Client: How can a nanobody grip a site where exposed hydrophobic side chains and a proline-containing loop sit among positive charges and polar amides? The target is an HTH hxlR-type domain-containing protein from Bacteroidales.

Target sequence: MDDTHYREAICPACGIIDRFGDKWSLRILFLLHQKGTLRFNELLRNTPNVSQKMLATALKKLEADKLVNRKLYPEIPPKVEYSLTSLGKSLMSPLDGIIQWALEHSDEILEHRQKTEKQKRV

Starting nanobody: QLQLVESGGGLVQAGGSLRLSCTASGSTNYMGWFRQGPGKEREFVASINIVFDETYYVDSVKGRFTISRDNAKNTLYLQMNSLKSEDTAVYYCAATPPGSDDKFTHWGKGTRVTVSS

Co-folded model of the target and the binder:
């Protein structure tokens, strides 16, 4: 049993959270929540510094976990649209709670982080 | 500027095979092949989404043609098997630039395929 398997056996929720909890996946979820249905190029334009490969990897992961729906229209080239599934929409309320907590405590957290980084330099 | 250079066209007997190549000078999202037969309009043959590695074919070539890509060489291929006289055409490589999925905007000069009976 490798270390990853052991961690997933102890914390089943961690295995789920690890897959959507990265900045690209979170950005996609919030963009789709805010704007509804977007095409790949629209997600790319609204996600600064992401590469096509990184965006595609995150979208594949979110689709595999039933958080994002991918709909293909047979045009030339094909038109592909992304939107939140019902499960993906249900995740947005808990995530908003975490965002609100971070905003409420950001000054305290950032001040302490800055202080800790100054002590490390000294 | 994205540039596309085709090669591999020629004269082949019906039932024969050819492999077309297209080298792209830069990054793309979709690449594909179109063809224009004598007196006909340009028609779609095959495409590949480079990012998702997904392929699409017109019905008339399914099972006979295979589109593929060598990412290291930035080169698109069209393997054409069981060729018919109806496949005689100028074959064009086409592409969309990165992040684009609206329509093919970049085109090669074409390579001629002649299938003799």
């Amino acid at each position: 049993m490798d270390d990853t398997h052991y961690r997933e056996a102890i914390c089943p929720a961690c295995g789920i959270i690890d897959r959507f909890g990265d900045k690209w996946s979170l950005r996609i979820l919030f963009l789709l929540h805010q704007k509804g249905t977007l095409r790949f190029n629209e997600l790319l334009r609204n996600t600064p510094n992401v590469s096509q490969k990184m965006l595609a990897t995150a979208l594949k992961k979110l689709e595999a976990d039933k958080l994002v729906n991918r709909k293909l229209y047979p045009e030339i080239p094909p038109k592909v649209e992304y939107s939140l599934t019902s499960l993906g929409k249900s995740l947005m309320s808990p995530l908003d709670g975490i965002i609100q907590w971070a905003l409420e405590h950001s000054d305290e957290i950032l001040e302490h982080r800055q202080k800790t980084e100054k002590q490390k330099r000294v | 500027q994205l540039q596309l250079v085709e090669s591999g066209g020629g004269l082949v007997q019906a039932g024969g095979s050819l492999r077309l190549s297209c080298t792209a000078s830069g990054s793309t999202n979709y690449m594909g092949w179109f063809r224009q037969g004598p007196g006909k309009e340009r028609e779609f043959v095959a495409s590949i989404n480079i990012v998702f590695d997904e392929t699409y074919y017109v019905d008339s070539v399914k099972g006979r043609f295979t589109i593929s890509r060598d990412n290291a060489k930035n080169t698109l291929y069209l393997q054409m098997n069981s060729l018919k006289s109806e496949d005689t055409a100028v074959y064009y490589c086409a592409a969309t630039p990165p992040g684009s999925d609206d329509k093919f905007t970049h085109w090669g000069k074409g390579t001629r395929v002649t299938v003799s009976s």

Consultant: It has to cover the greasy surfaces while leaving the polar groups with partners. Every structure and binding effect here is computed rather than measured. Numbering is sequential along each chain, with no antibody scheme.

Client: How does the binder fare with N to D at position 29 and F to L at position 52?

Consultant: It is predicted to fare far worse. Originally, binder N29 grazes target Q52, and binder F52 rests against target F40, A56 and K60. The variant has no reliable pose, so contacts cannot apportion the blame.

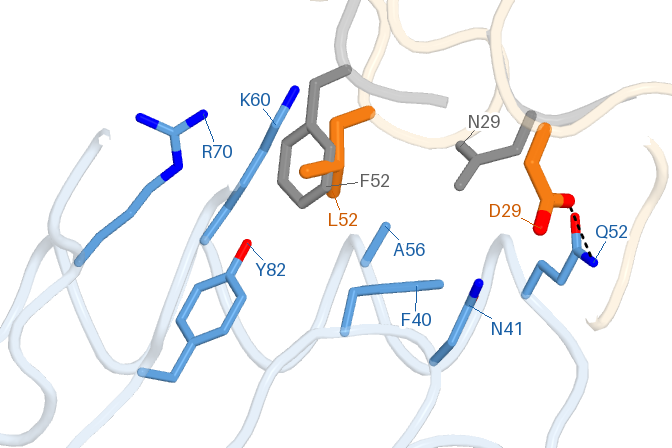
N to D at position 29 and F to L at position 52 near target F40, Q52, A56 and K60, with old side chains gray, new ones orange and target residues blue. Only one of the repeated predictions is pictured each time, with dashes for its possible hydrogen bonds; the text follows the consensus of the predictions, so the two can differ.

Client: What does S to G at position 100 do to affinity?

Consultant: Predicted affinity increases, making this the working design. Binder S100 has no stable partner, whereas the glycine backbone hydrogen-bonds to target R45. Binder N29 and P98 also engage target Q52, and binder G99 bonds to target N41. Glycine's flexibility probably lets the loop settle against the helix.

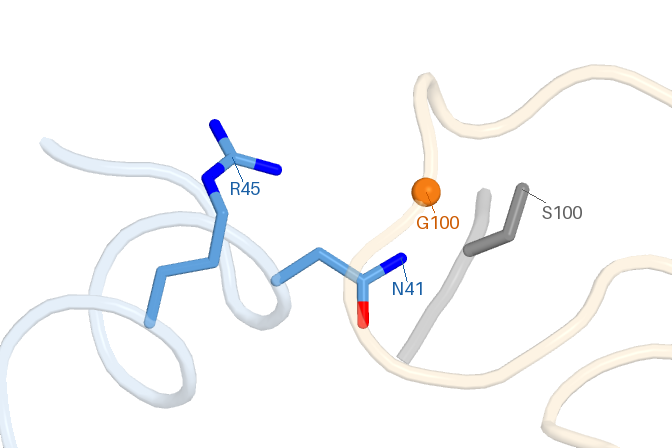
S to G at position 100, with target N41 and R45.

Client: Is binding gained or reduced with T to Y at position 96 and D to I at position 102?

Consultant: Greatly reduced in the prediction, with no dependable pose. Binder T96 only brushes target P77, but binder D102 forms a salt bridge with target R39 and a hydrogen bond with N41. Isoleucine's side chain can make neither, and tyrosine may be too bulky; either could be responsible.

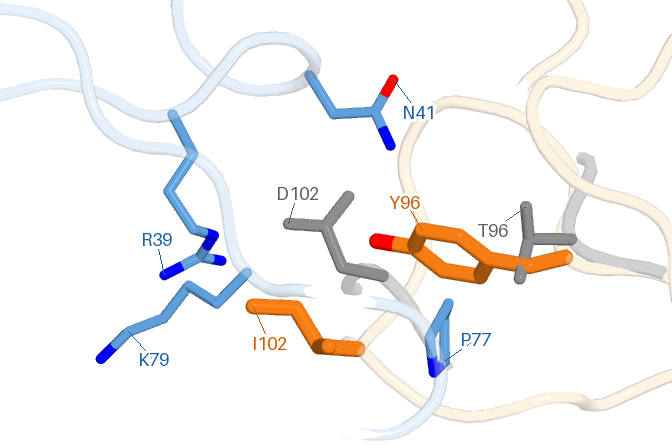
T to Y at position 96 and D to I at position 102, overlaid on the earlier pose beside target R39, N41 and P77.

Client: How does N to L at position 29 compare with the working design?

Consultant: It is predicted to fare worse. Leucine trades hydrogen bonds to target N41 and Q52 for contact with target F40, which binder V51 now loses. A new backbone bond from binder G100 to target N41 apparently fails to compensate.

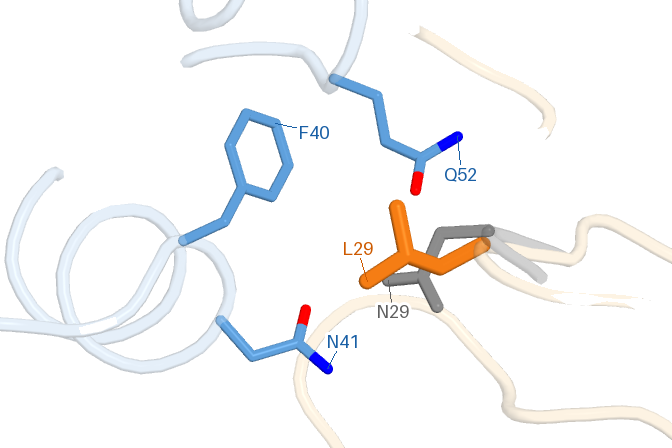
N to L at position 29, with target F40, N41 and Q52.

Client: Evaluate the effect of D to G at position 53.

Consultant: Computed affinity decreases. Neither residue keeps contact with the target, yet hydrogen bonds vanish between binder N29 and target Q52, and between binder Y30 and the backbone of target P78. The aspartate may help indirectly by holding its loop in shape.

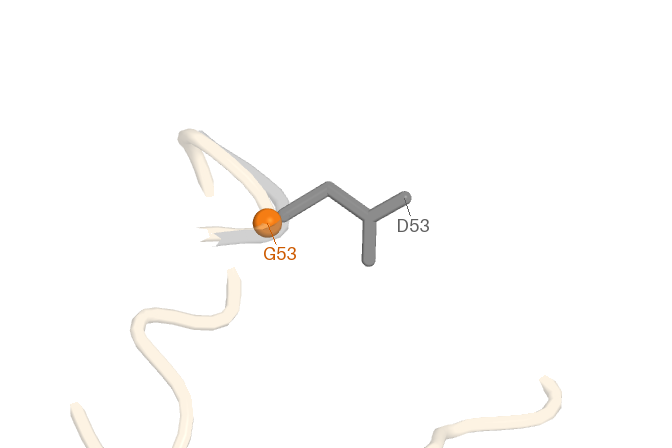
D to G at position 53, with no target residue near enough to draw.

Client: Is binding gained or reduced with V to I at position 51?

Consultant: Predicted binding is sharply reduced. Binder V51 nestles against target F40 and Q52, while isoleucine yields no credible pose. There may be no room for an extra carbon.

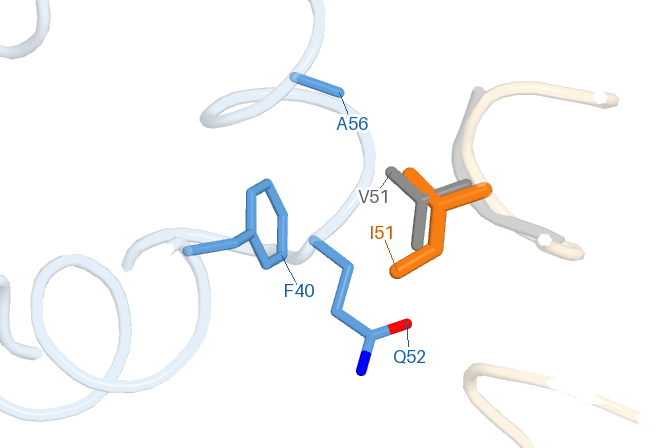
V to I at position 51, with target F40, Q52 and A56.

Client: How does Y to F at position 56 fare?

Consultant: About equally in the prediction, so tyrosine stays. Both rings lie against target L72 and P78, suggesting that the hydroxyl adds little.

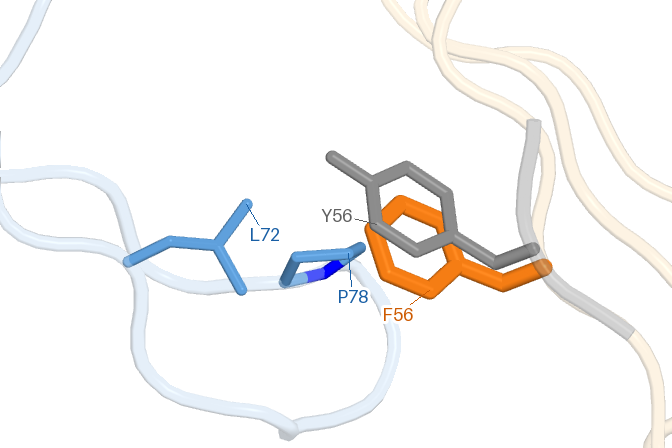
Y to F at position 56, with target L72 and P78.

Client: What happens to affinity with T to L at position 28 and P to R at position 98?

Consultant: Modelled affinity falls steeply. In the working design, target Q52 bonds to the backbone of binder T28 and touches binder P98. Larger side chains might crowd it, but without a trustworthy pose the cause remains unclear.

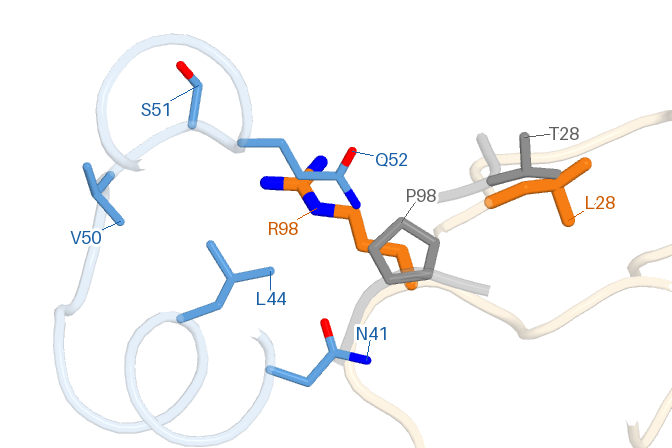
T to L at position 28 and P to R at position 98, with target N41, L44 and Q52.

Client: Is binding gained or reduced with F to G at position 52 and P to A at position 98?

Consultant: Predicted binding is much reduced. Glycine gives up the ring's contacts with target F40, A56 and K60, and alanine only skims target N41, L44 and Q52. Binder N29, Y30 and V51 also lose interactions, although others appear, including a salt bridge from binder D53 to target K60. The missing ring is a plausible cause, but is not isolated here.

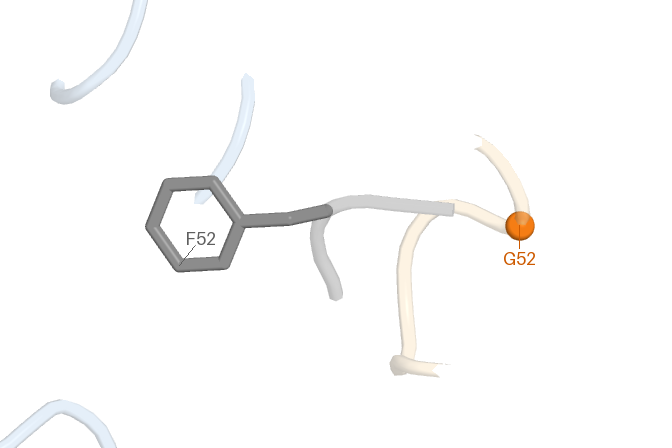
F to G at position 52, with the old binder overlaid on the new pose and no target residue near enough to draw.

Client: How does N to D at position 29 fare by itself?

Consultant: Far worse in the prediction, with no convincing pose. Binder N29 hydrogen-bonds to target N41 and Q52. Aspartate has a similar shape, but lacks the side-chain donor and brings a charge that is probably costly to bury.

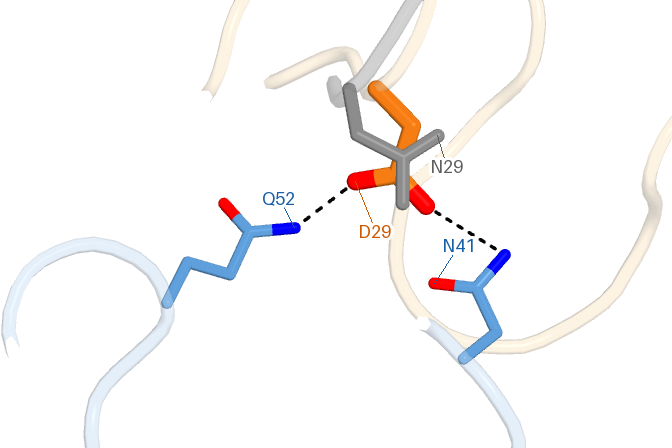
N to D at position 29, with target N41 and Q52.

Client: Evaluate E to L at position 54 together with G to W at position 100.

Consultant: Expected affinity decreases. Binder E54's salt bridge to target R70 and binder G100's backbone bond to target R45 give way to a different pose. Leucine now meets target S93, D96 and Q100, while tryptophan lies against target R27, L31 and P48 and bonds to the N46 backbone. With the whole binder moved, the separate effects are unclear.

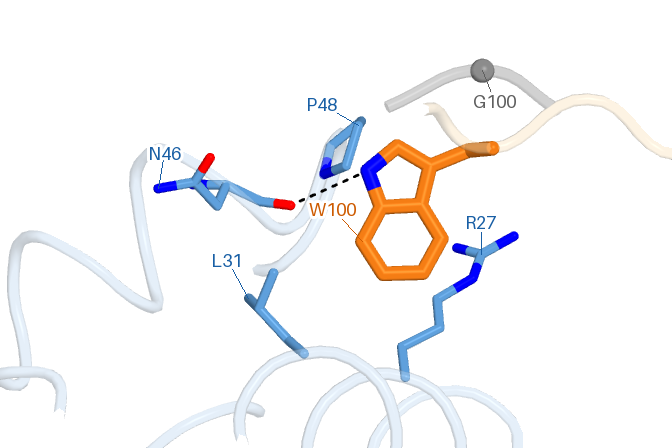
G to W at position 100, with the old binder overlaid on the new pose beside target R27, L31, N46 and P48.

Client: Is binding gained or reduced with P to Q at position 98 and G to T at position 100?

Consultant: Reduced, as modelled. Glutamine keeps proline's contact with target Q52, but the backbone bond from binder position 100 switches from target R45 to N41. Branched threonine may restrict the loop, though glutamine could also contribute.

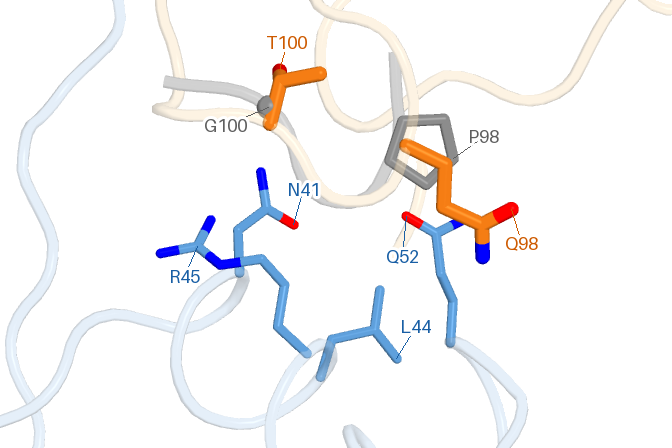
P to Q at position 98 and G to T at position 100, with target N41, R45 and Q52.

Client: How does N to L at position 29 fare alongside P to A at position 98?

Consultant: It is predicted to fare better, and both mutations enter the working design. Leucine exchanges hydrogen bonds to target N41 and Q52 for packing against F40 and N41, while alanine retains contact with target Q52. The backbones of binder P97 and G100 gain bonds to target N41. Since leucine alone does worse, alanine seems to relax the neighboring loop in a way that suits it.

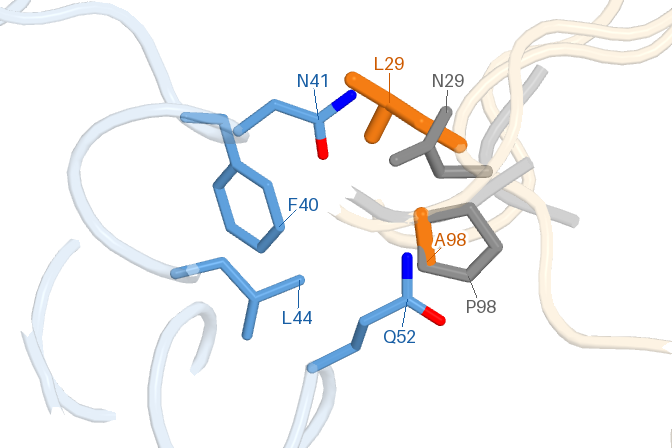
N to L at position 29 and P to A at position 98, with target F40, N41 and Q52.

Client: What do L to N at position 29 and Y to V at position 30 do to affinity?

Consultant: Predicted affinity decreases. Asparagine still touches target N41 and bonds to Q52, but gives up F40. Valine reaches only target P77, where tyrosine also covers P78. Either loss of hydrophobic contact could matter.

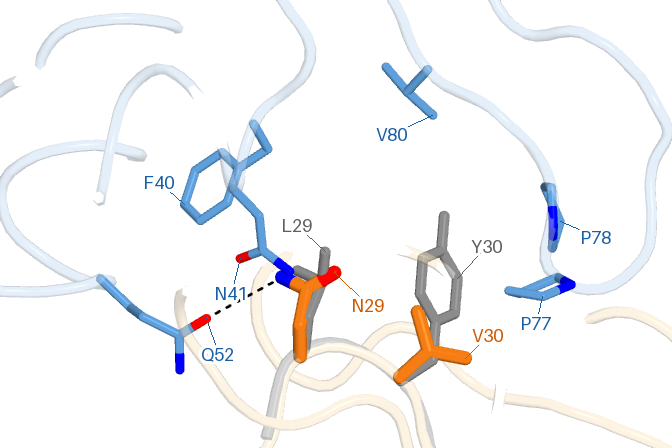
L to N at position 29 and Y to V at position 30, with target F40, Q52, P77 and P78.

Client: Is binding gained or reduced with L to D at position 29?

Consultant: Computed binding is greatly reduced. Aspartate hydrogen-bonds to target N41 and Q52, but leucine's packing disappears, as do backbone bonds from binder T28 to target Q52 and from binder P97 and G99 to target N41. A negative charge again seems poorly suited here.

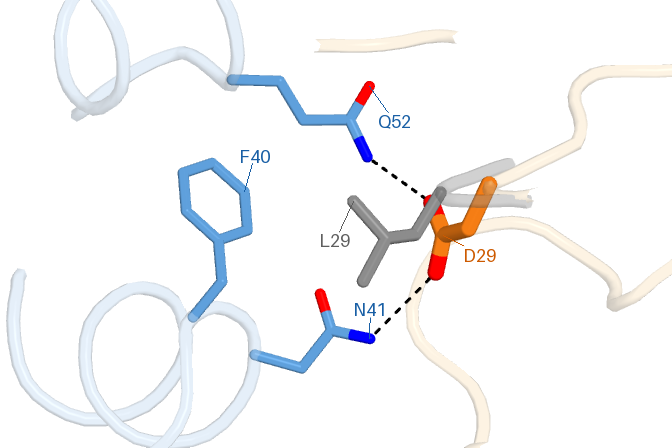
L to D at position 29, with target F40, N41 and Q52.

Client: How does T to V at position 96 fare?

Consultant: Better in the prediction, so valine is kept. Threonine scarcely reaches target P77, whereas valine sits against it, although binder G100 loses its bond to target N41. Replacing a hydroxyl with a methyl probably suits the nonpolar proline ring.

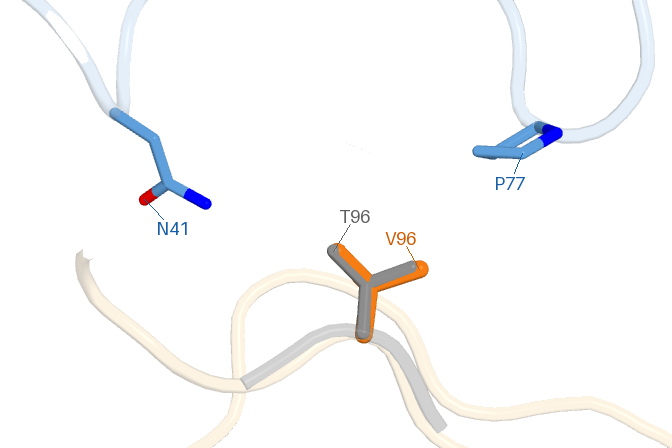
T to V at position 96, with target N41 and P77.

Client: Which design is best overall?

Consultant: The one carrying L29, V96, A98 and G100, which is predicted to bind far better than the start, with a confidently modelled interface.

Final nanobody: QLQLVESGGGLVQAGGSLRLSCTASGSTLYMGWFRQGPGKEREFVASINIVFDETYYVDSVKGRFTISRDNAKNTLYLQMNSLKSEDTAVYYCAAVPAGGDDKFTHWGKGTRVTVSS

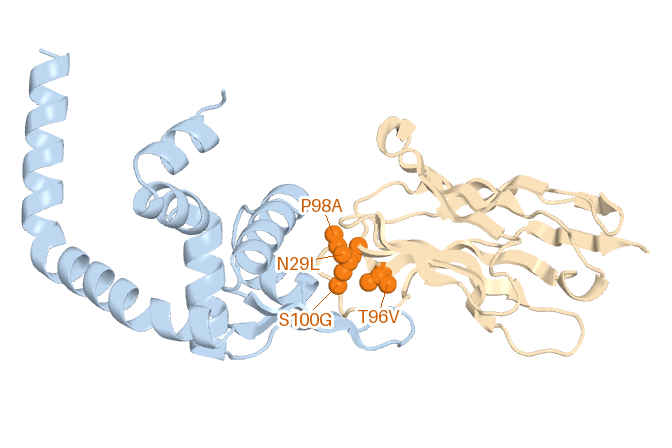
The final complex, with the target pale blue, the binder pale orange and side chains that differ from the start as orange spheres.

Client: What does this target want from a binder?

Consultant: The predictions favor hydrophobic cover on two patches. Binder L29, V51 and F52 gather around target F40. Binder Y30, F34, F44, Y56, V96 and F104 cover target L72 and the I76 to P78 loop, with either tyrosine or phenylalanine serving at 56. Acidic binder E54 and D102 pair with target R70 and R39, though no variant isolates their value.

They also favor small binder residues, A98 in company with L29 and glycine at 100, in a loop whose backbone bonds to target N41 and R45. They disfavor aspartate at binder position 29, L29 with P98 retained, isoleucine at 51 and glycine at 53. Removing the ring at 30 or 52, or adding bulk at 96, 98 or 100, also looks risky, although that evidence comes from paired mutations.